Editing a nanobody against a C-type lectin domain

The starting design was a 126-residue nanobody with no reliably predicted position on its target, a C-type lectin domain-containing protein from the fish group Percomorphaceae. All structures and effects described here were computed from models of the interface, not measured.

Target sequence: DFSFHCFTVKRTGLTWNEAQHNCRHLEHGSHLADLKTLEDQVFVSSHLLNHNNLLLLWTGLNDQKEEGQPRWSDGSSYNLTNTLMTLLPANQTDCFALQRNVTGPGYFLTPFFCSIPLPFICQYQSK

Starting nanobody: EVQLQASGGGLVQAGGSLRLSCAASGRTLLDYEVAWFRQAPGKEREFVTAIIVIFNVPSYTDSVKGRFTISRDNAKNTVYLEMNSLKPEDTAVYYCATAEWRPGEISEDEDDYDYWGQGTQVTVSS

A model of the two together, with the target as the first chain:
């Protein structure tokens, strides 16, 4: 595990729901990371690239409450123009992970089944 | 428990192509990370590529990026290594190996892999 800024990466493989629970126990107001802007995604990705073997991480983005309507951990709506994403969500792939780009640097958001255990990234609230 | 059979090696001229197969029995590869390692004569075994099978997410060592492609066929419970633009330095015995419970990441350390196939020889002539 490692931390930078307001983020902590947990390398334990947990389902999306378990990961969110784990994040919320780390500190009051903590949750799976809500990377709402390209700037946030680029910032996080730059730190993740220092760990070459870290290919997939859960984020706060999911559409478990309303299929096809992805929302961040805080309930705010997803905006495609503000994020890097490879695929639109399909039926049953309700949770989103950062996936390492195979052909170059960076990570992008990719939908997966929420029940699959993955490493994850937690976000602390700012002081 | 999973049993692995690597095949598809052979002799090829530099610039040529080969396709290796790693077929599994006993358990589905969907629960596993599958990696290819290679060992040239007199050298230590080195990591080449891996795939997180359930997600179809690959990773490659720098020396093979753009030339090798790892892929899966879930129906055949098989992982493939498609090797293009082969060079004499790619000559080695190639091994496939699996590890459980590393979802979302791979290891380049051979000691982290639990099950190993028999090697298949790849020879690239100049």
């Amino acid at each position: 595990d490692f931390s930078f800024h307001c983020f902590t990466v947990k390398r334990t493989g947990l389902t999306w729901n378990e990961a969110q629970h784990n994040c919320r126990h780390l500190e009051h107001g903590s949750h799976l990371a809500d990377l709402k802007t390209l700037e946030d995604q680029v910032f996080v990705s730059s730190h993740l690239l220092n760990h070459n073997n870290l290919l997939l991480l859960w984020t706060g983005l999911n559409d478990q409450k309303e299929e096809g309507q992805p929302r961040w951990s805080d309930g705010s709506s997803y905006n495609l123009t503000n994020t890097l994403m490879t695929l639109l969500p399909a039926n049953q792939t309700d949770c989103f992970a950062l996936q390492r780009n195979v052909t170059g640097p960076g990570y992008f958001l990719t939908p997966f089944f929420c029940s699959i255990p993955l490493p994850f990234i937690c976000q602390y609230q700012s002081k | 428990e999973v049993q692995l059979q690597a095949s598809g090696g052979g002799l090829v001229q530099a610039g040529g192509s080969l396709r290796l197969s790693c077929a599994a029995s006993g358990r589905t590869l969907l629960d596993y990370e599958v990696a290819w390692f290679r060992q040239a004569p007199g050298k230590e075994r080195e990591f080449v590529t891996a795939i997180i099978v359930i997600f179809n997410v690959p990773s490659y060592t720098d020396s093979v990026k753009g030339r090798f492609t790892i892929s899966r066929d879930n129906a055949k419970n098989t992982v493939y290594l498609e090797m293009n633009s082969l060079k004499p330095e790619d000559t080695a015995v190639y091994y496939c190996a699996t590890a459980e419970w590393r979802p979302g990441e791979i290891s380049e350390d051979e000691d982290d892999y639990d099950y190993w196939g028999q090697g298949t020889q790849v020879t690239v002539s100049s």

Residues are numbered sequentially along each chain, not by an antibody scheme. Each trial edited the nanobody's binding loops (CDR1, CDR2 or CDR3) in the best design so far, called the reference, and was compared with it.

Trial 1 made P103->L, G104->F and I106->T in CDR3, where the uncertain pose left the old contacts unknown. Predicted binding was weaker, and the starting design remained the reference. The variant could not be placed reliably either. Replacing proline and glycine may have altered the loop's shape.

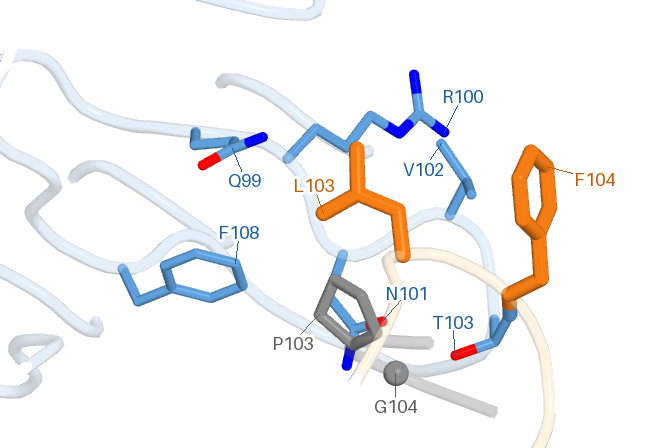
P103->L and G104->F near target Q99 to T103 and F108, with the old binder overlaid on the new pose, old side chains gray, new ones orange and target residues blue. These views use one predicted model apiece and draw its polar contacts as dashes; some don't hold up in repeat predictions, and the text doesn't count them.

Trial 2 combined N56->E and V57->A in CDR2 with E108->K in CDR3, all at positions without known partners. The set was computed to be unfavorable. It added one charge, reversed another and trimmed a hydrophobic side chain, but no dependable pose showed which mattered.

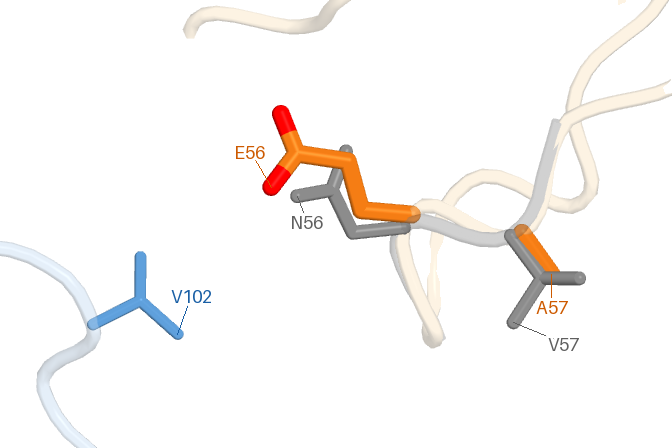
V57->A and N56->E near target V102, with the old binder overlaid on the new pose.

Trial 3 tested G104->S alone, at a CDR3 glycine whose contacts were undefined. This variant was predicted to bind more weakly, and its placement stayed uncertain. Serine permits fewer backbone angles than glycine, so the loop may have needed that freedom.

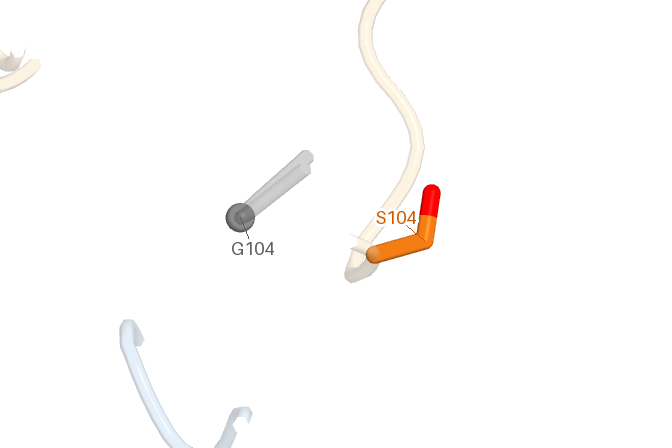
G104->S, with the old binder overlaid on the new pose and no target residue close enough to draw.

Trial 4 paired L30->I in CDR1 with V57->A and P58->T in CDR2, none of which had established contacts. The edits were predicted to destabilize the complex. No trustworthy pose emerged, so a loosening of CDR2 without its proline was only a possibility.

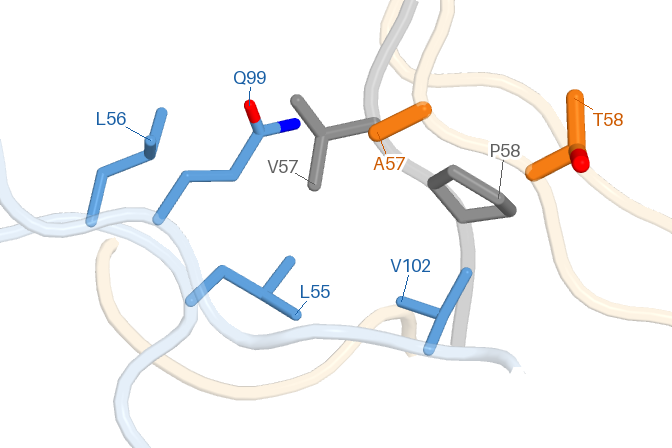
V57->A and P58->T beside target L55, L56, Q99 and V102.

Trial 5 changed consecutive CDR2 residues with unknown partners: N56->E, V57->A and P58->T. Predicted binding weakened, and the pose remained unresolved. The stretch became more polar, which might have suited the target poorly.

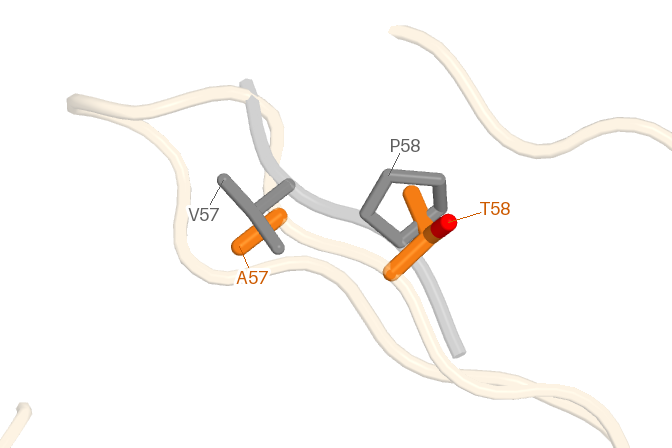
V57->A and P58->T, with the old binder overlaid on the new pose and no target residue in drawing range.

Trial 6 joined V57->A in CDR2 to the CDR3 charge reversal E100->K, with no known contacts for either old residue. The pair was computed to be unfavorable and gave no reliable pose. Every variant carrying V57->A had lost ground, which cast suspicion on that edit without isolating it.

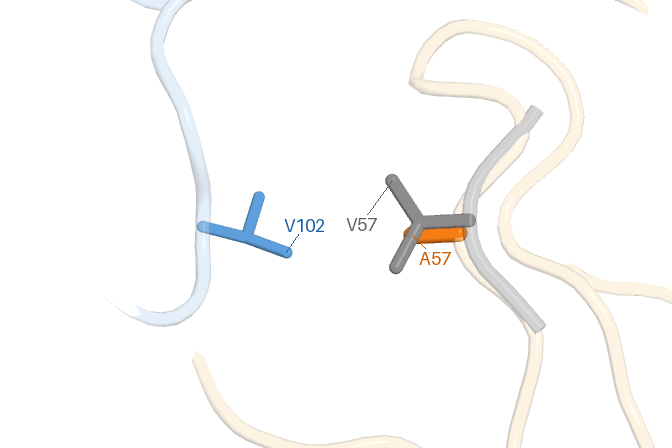
V57->A near target V102, with the old binder overlaid on the new pose.

Trial 7 made F55->W, enlarging a CDR2 aromatic ring whose surroundings were unknown. The nanobody was predicted to bind more weakly. Tryptophan may have been too bulky, although the pose was too uncertain to show this.

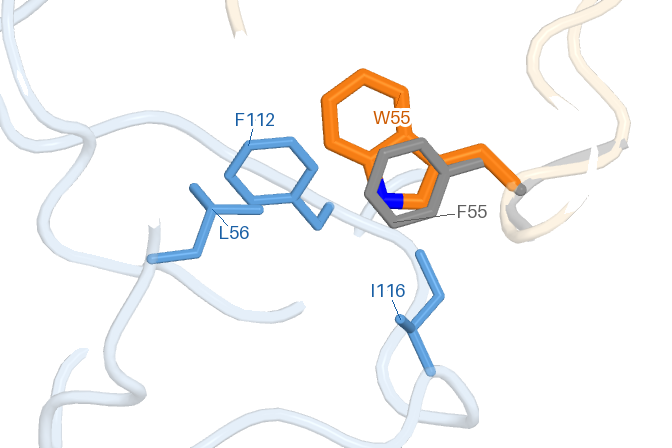
F55->W near target L56, F112 and I116, with the old binder overlaid on the new pose.

Trial 8 introduced F55->I and V57->Y in CDR2 and E105->H in CDR3, again without known starting contacts. Together they were predicted to destabilize the complex. With the placement still unsettled, moving an aromatic ring along CDR2 and removing a negative charge were both possible causes.

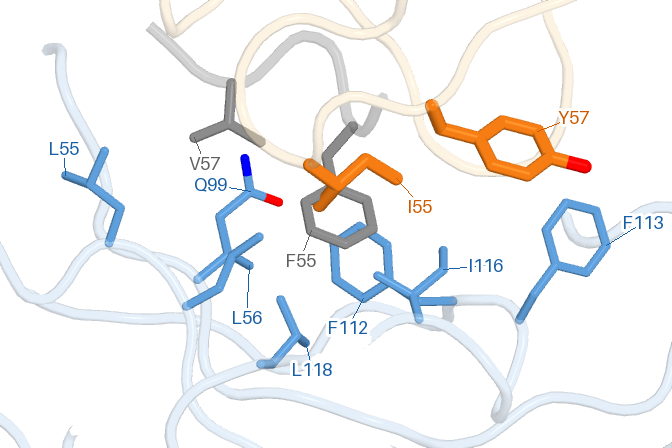
F55->I and V57->Y among target L55, L56, Q99, F112, F113, I116 and L118.

Trial 9 made V57->P in CDR2 and E105->I in CDR3, where the old partners were likewise undefined. Predicted binding was weaker, leaving the starting design as the reference. No dependable contacts explained this, though proline removes a backbone hydrogen-bond donor and isoleucine cannot form glutamate's polar interactions.

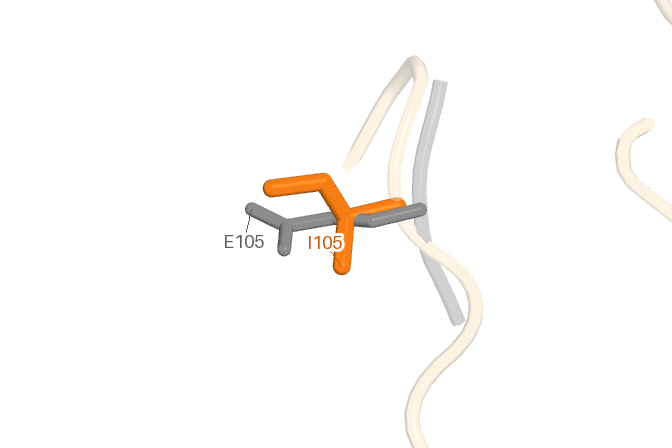
E105->I, with the old binder overlaid on the new pose and no target residue near enough to show.

Trial 10 tested S59->G alone, at a CDR2 serine with no assignable contacts. Predicted binding was stronger, and this variant became the reference. The nanobody now had a credible pose, in which G59 just grazed target L55. So faint a contact hardly explained the gain. Removing the side chain may instead have made room or let CDR2 settle against the target.

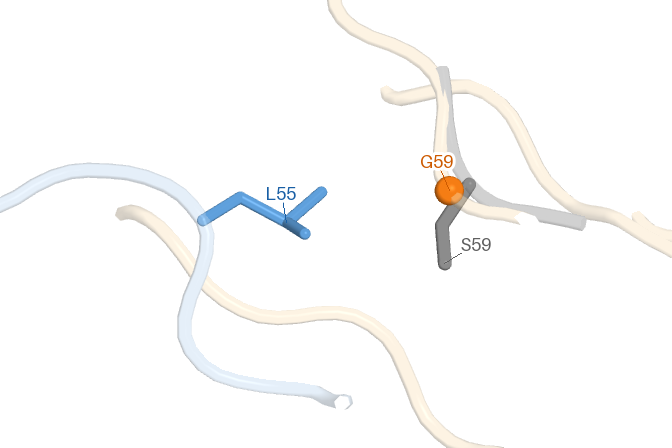
S59->G beside target L55.

Trial 11 made W101->Y and E108->L in CDR3. The tryptophan had lightly brushed target P117, and the glutamate target N52. The pair was computed to be favorable, and both edits entered the reference. Binder Y101 had no lasting contact, while L108 grazed target N52 and N53. An uncharged leucine may have been easier to rest against these neutral residues, but neither edit was tested alone.

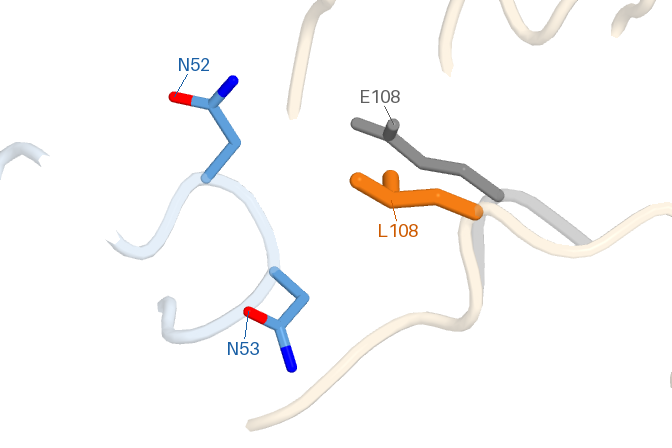
E108->L beside target N52 and N53.

Trial 12 combined E33->A in CDR1 with S107->P and D112->E in CDR3. None of the old residues touched the target consistently. The variant was predicted to bind more tightly and became the reference. The new residues also lacked steady contacts, yet binder I52 now packed against target L55, and binder L108 against target N52. The benefit was probably indirect, perhaps from proline stiffening CDR3 or alanine freeing space, and could not be assigned to one edit.

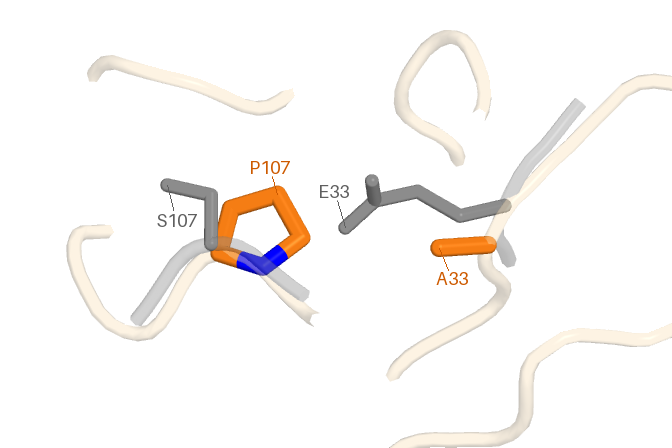
E33->A and S107->P, with no target residue close enough to draw.

Trial 13 made I52->L and I54->L in CDR2. Binder I52 had rested against target L55, whereas I54 had no regular partner. The edits were computed to be unfavorable and were dropped. Binder L52 still met target L55, and binder L54 still lacked a partner, so the contacts did not explain the loss. Isoleucine branches closer to the backbone and may have supported the loop's shape better.

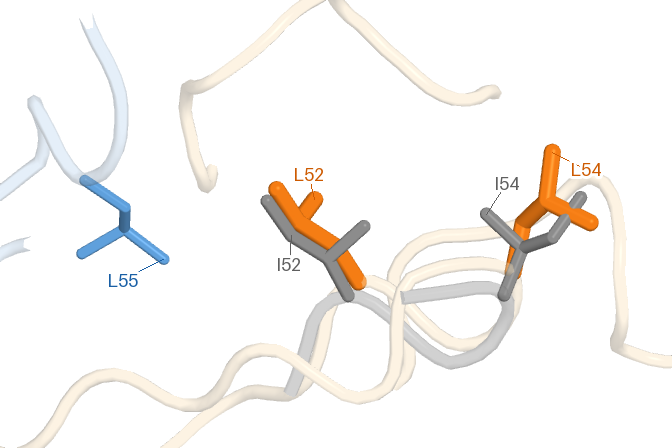
I52->L and I54->L with target L55.

Trial 14 introduced F55->Y and V57->L in CDR2 and G104->I in CDR3. Binder F55 had lain against target F112 and I116, and V57 against target L55, L56 and Q99. Binder G104 had formed backbone-to-backbone hydrogen bonds with target L55 and L56. Predicted binding was far weaker, so the reference stood. The nanobody no longer had a reliable pose. A bulky replacement for glycine plausibly disrupted the close backbone pairing, in keeping with the earlier loss from serine alone, though the CDR2 edits may also have contributed.

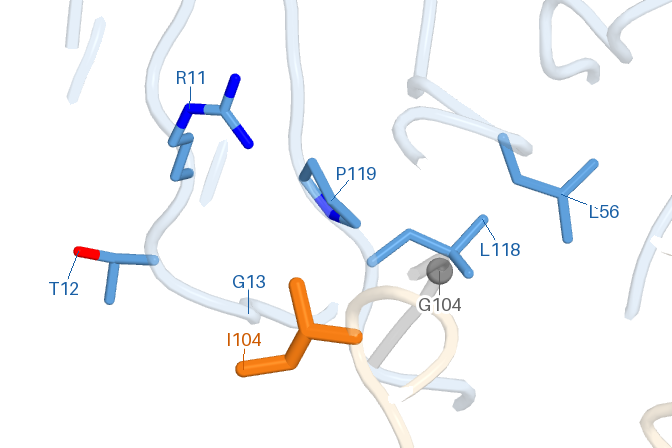
G104->I among target R11, T12, G13, L56, L118 and P119.

Trial 15 made F55->I and V57->W, replacing the CDR2 ring that met target F112 and I116 and the valine that met target L55, L56 and Q99. The pair was predicted to destabilize the complex greatly and was discarded. The pose again became uncertain. This largely hydrophobic surface may have needed a broad ring at binder position 55 and a compact side chain at 57, an arrangement the edits reversed.

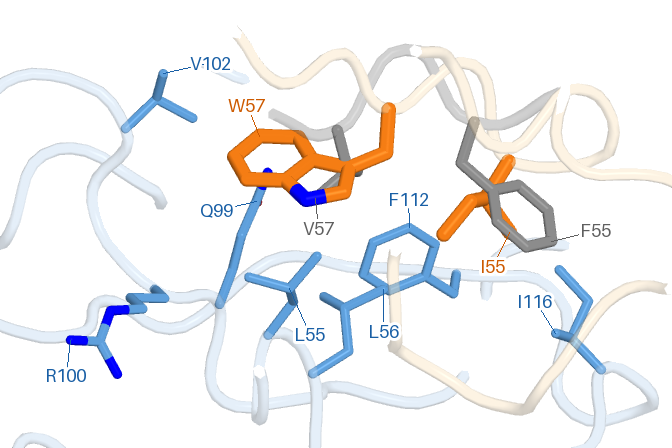
V57->W and F55->I among target L55, L56, Q99, R100, V102, F112 and I116.

Trial 16 tested I106->A in CDR3. The isoleucine had packed against target N53 and L55, and its backbone had hydrogen-bonded to that of N53. This variant was predicted to bind far more weakly and was not kept. Alanine preserved the hydrogen bond but lost the packing, and a new contact between binder E105 and target N53 did not compensate. The isoleucine's hydrophobic bulk therefore appeared to be an important anchor.

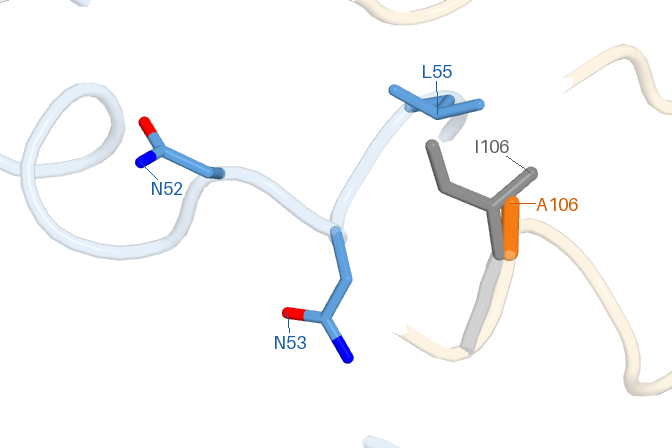
I106->A beside target N52, N53 and L55.

The best design overall came from trial 12 and carried E33->A, S59->G, W101->Y, S107->P, E108->L and D112->E. Its predicted binding was far stronger than that of the starting design, although its interface was modelled with only moderate confidence.

Final nanobody: EVQLQASGGGLVQAGGSLRLSCAASGRTLLDYAVAWFRQAPGKEREFVTAIIVIFNVPGYTDSVKGRFTISRDNAKNTVYLEMNSLKPEDTAVYYCATAEYRPGEIPLDEDEYDYWGQGTQVTVSS

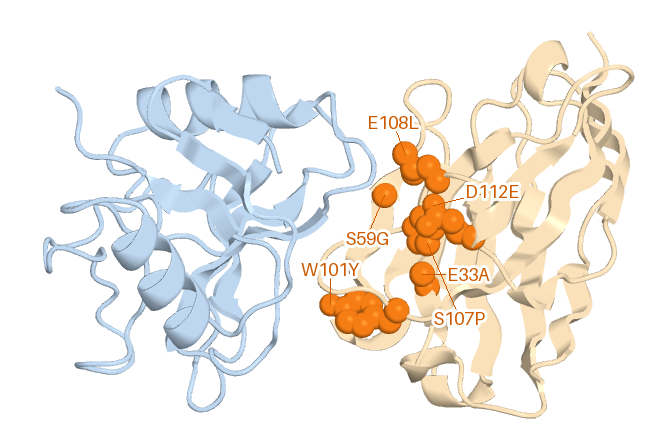
The final complex, with the target pale blue, the binder pale orange and side chains that differ from the start as orange spheres.

Against this target, the predictions favored hydrophobic CDR2 side chains covering the target's strands: isoleucine at binder position 52 against target L55, phenylalanine at 55 against target F112 and I116, and a compact valine at 57 against target L55, L56 and Q99. Binder P58 and framework Y60 and K65 gathered around target V102. K65 also hydrogen-bonded to the backbone of target N101 and G104, despite lying near the like charge of target R100.

In CDR3, the predictions favored glycine at binder position 104 for backbone pairing with target L55 and L56, next to binder P103 resting on target G13. Glutamate at 105 supplied a salt bridge to target R11, a hydrogen bond to N53 and packing against L54. Position 106 called for a substantial hydrophobic side chain against target N53 and L55, and leucine at 108 lay against target N52 and N53.

The computed gains came from around this core, including glycine at binder position 59. The predictions argued most directly against enlarging binder F55, giving G104 a side chain or shrinking I106. Replacing binder I52, V57, P58 or E105 also looked unpromising, though those edits were only ever tried alongside others.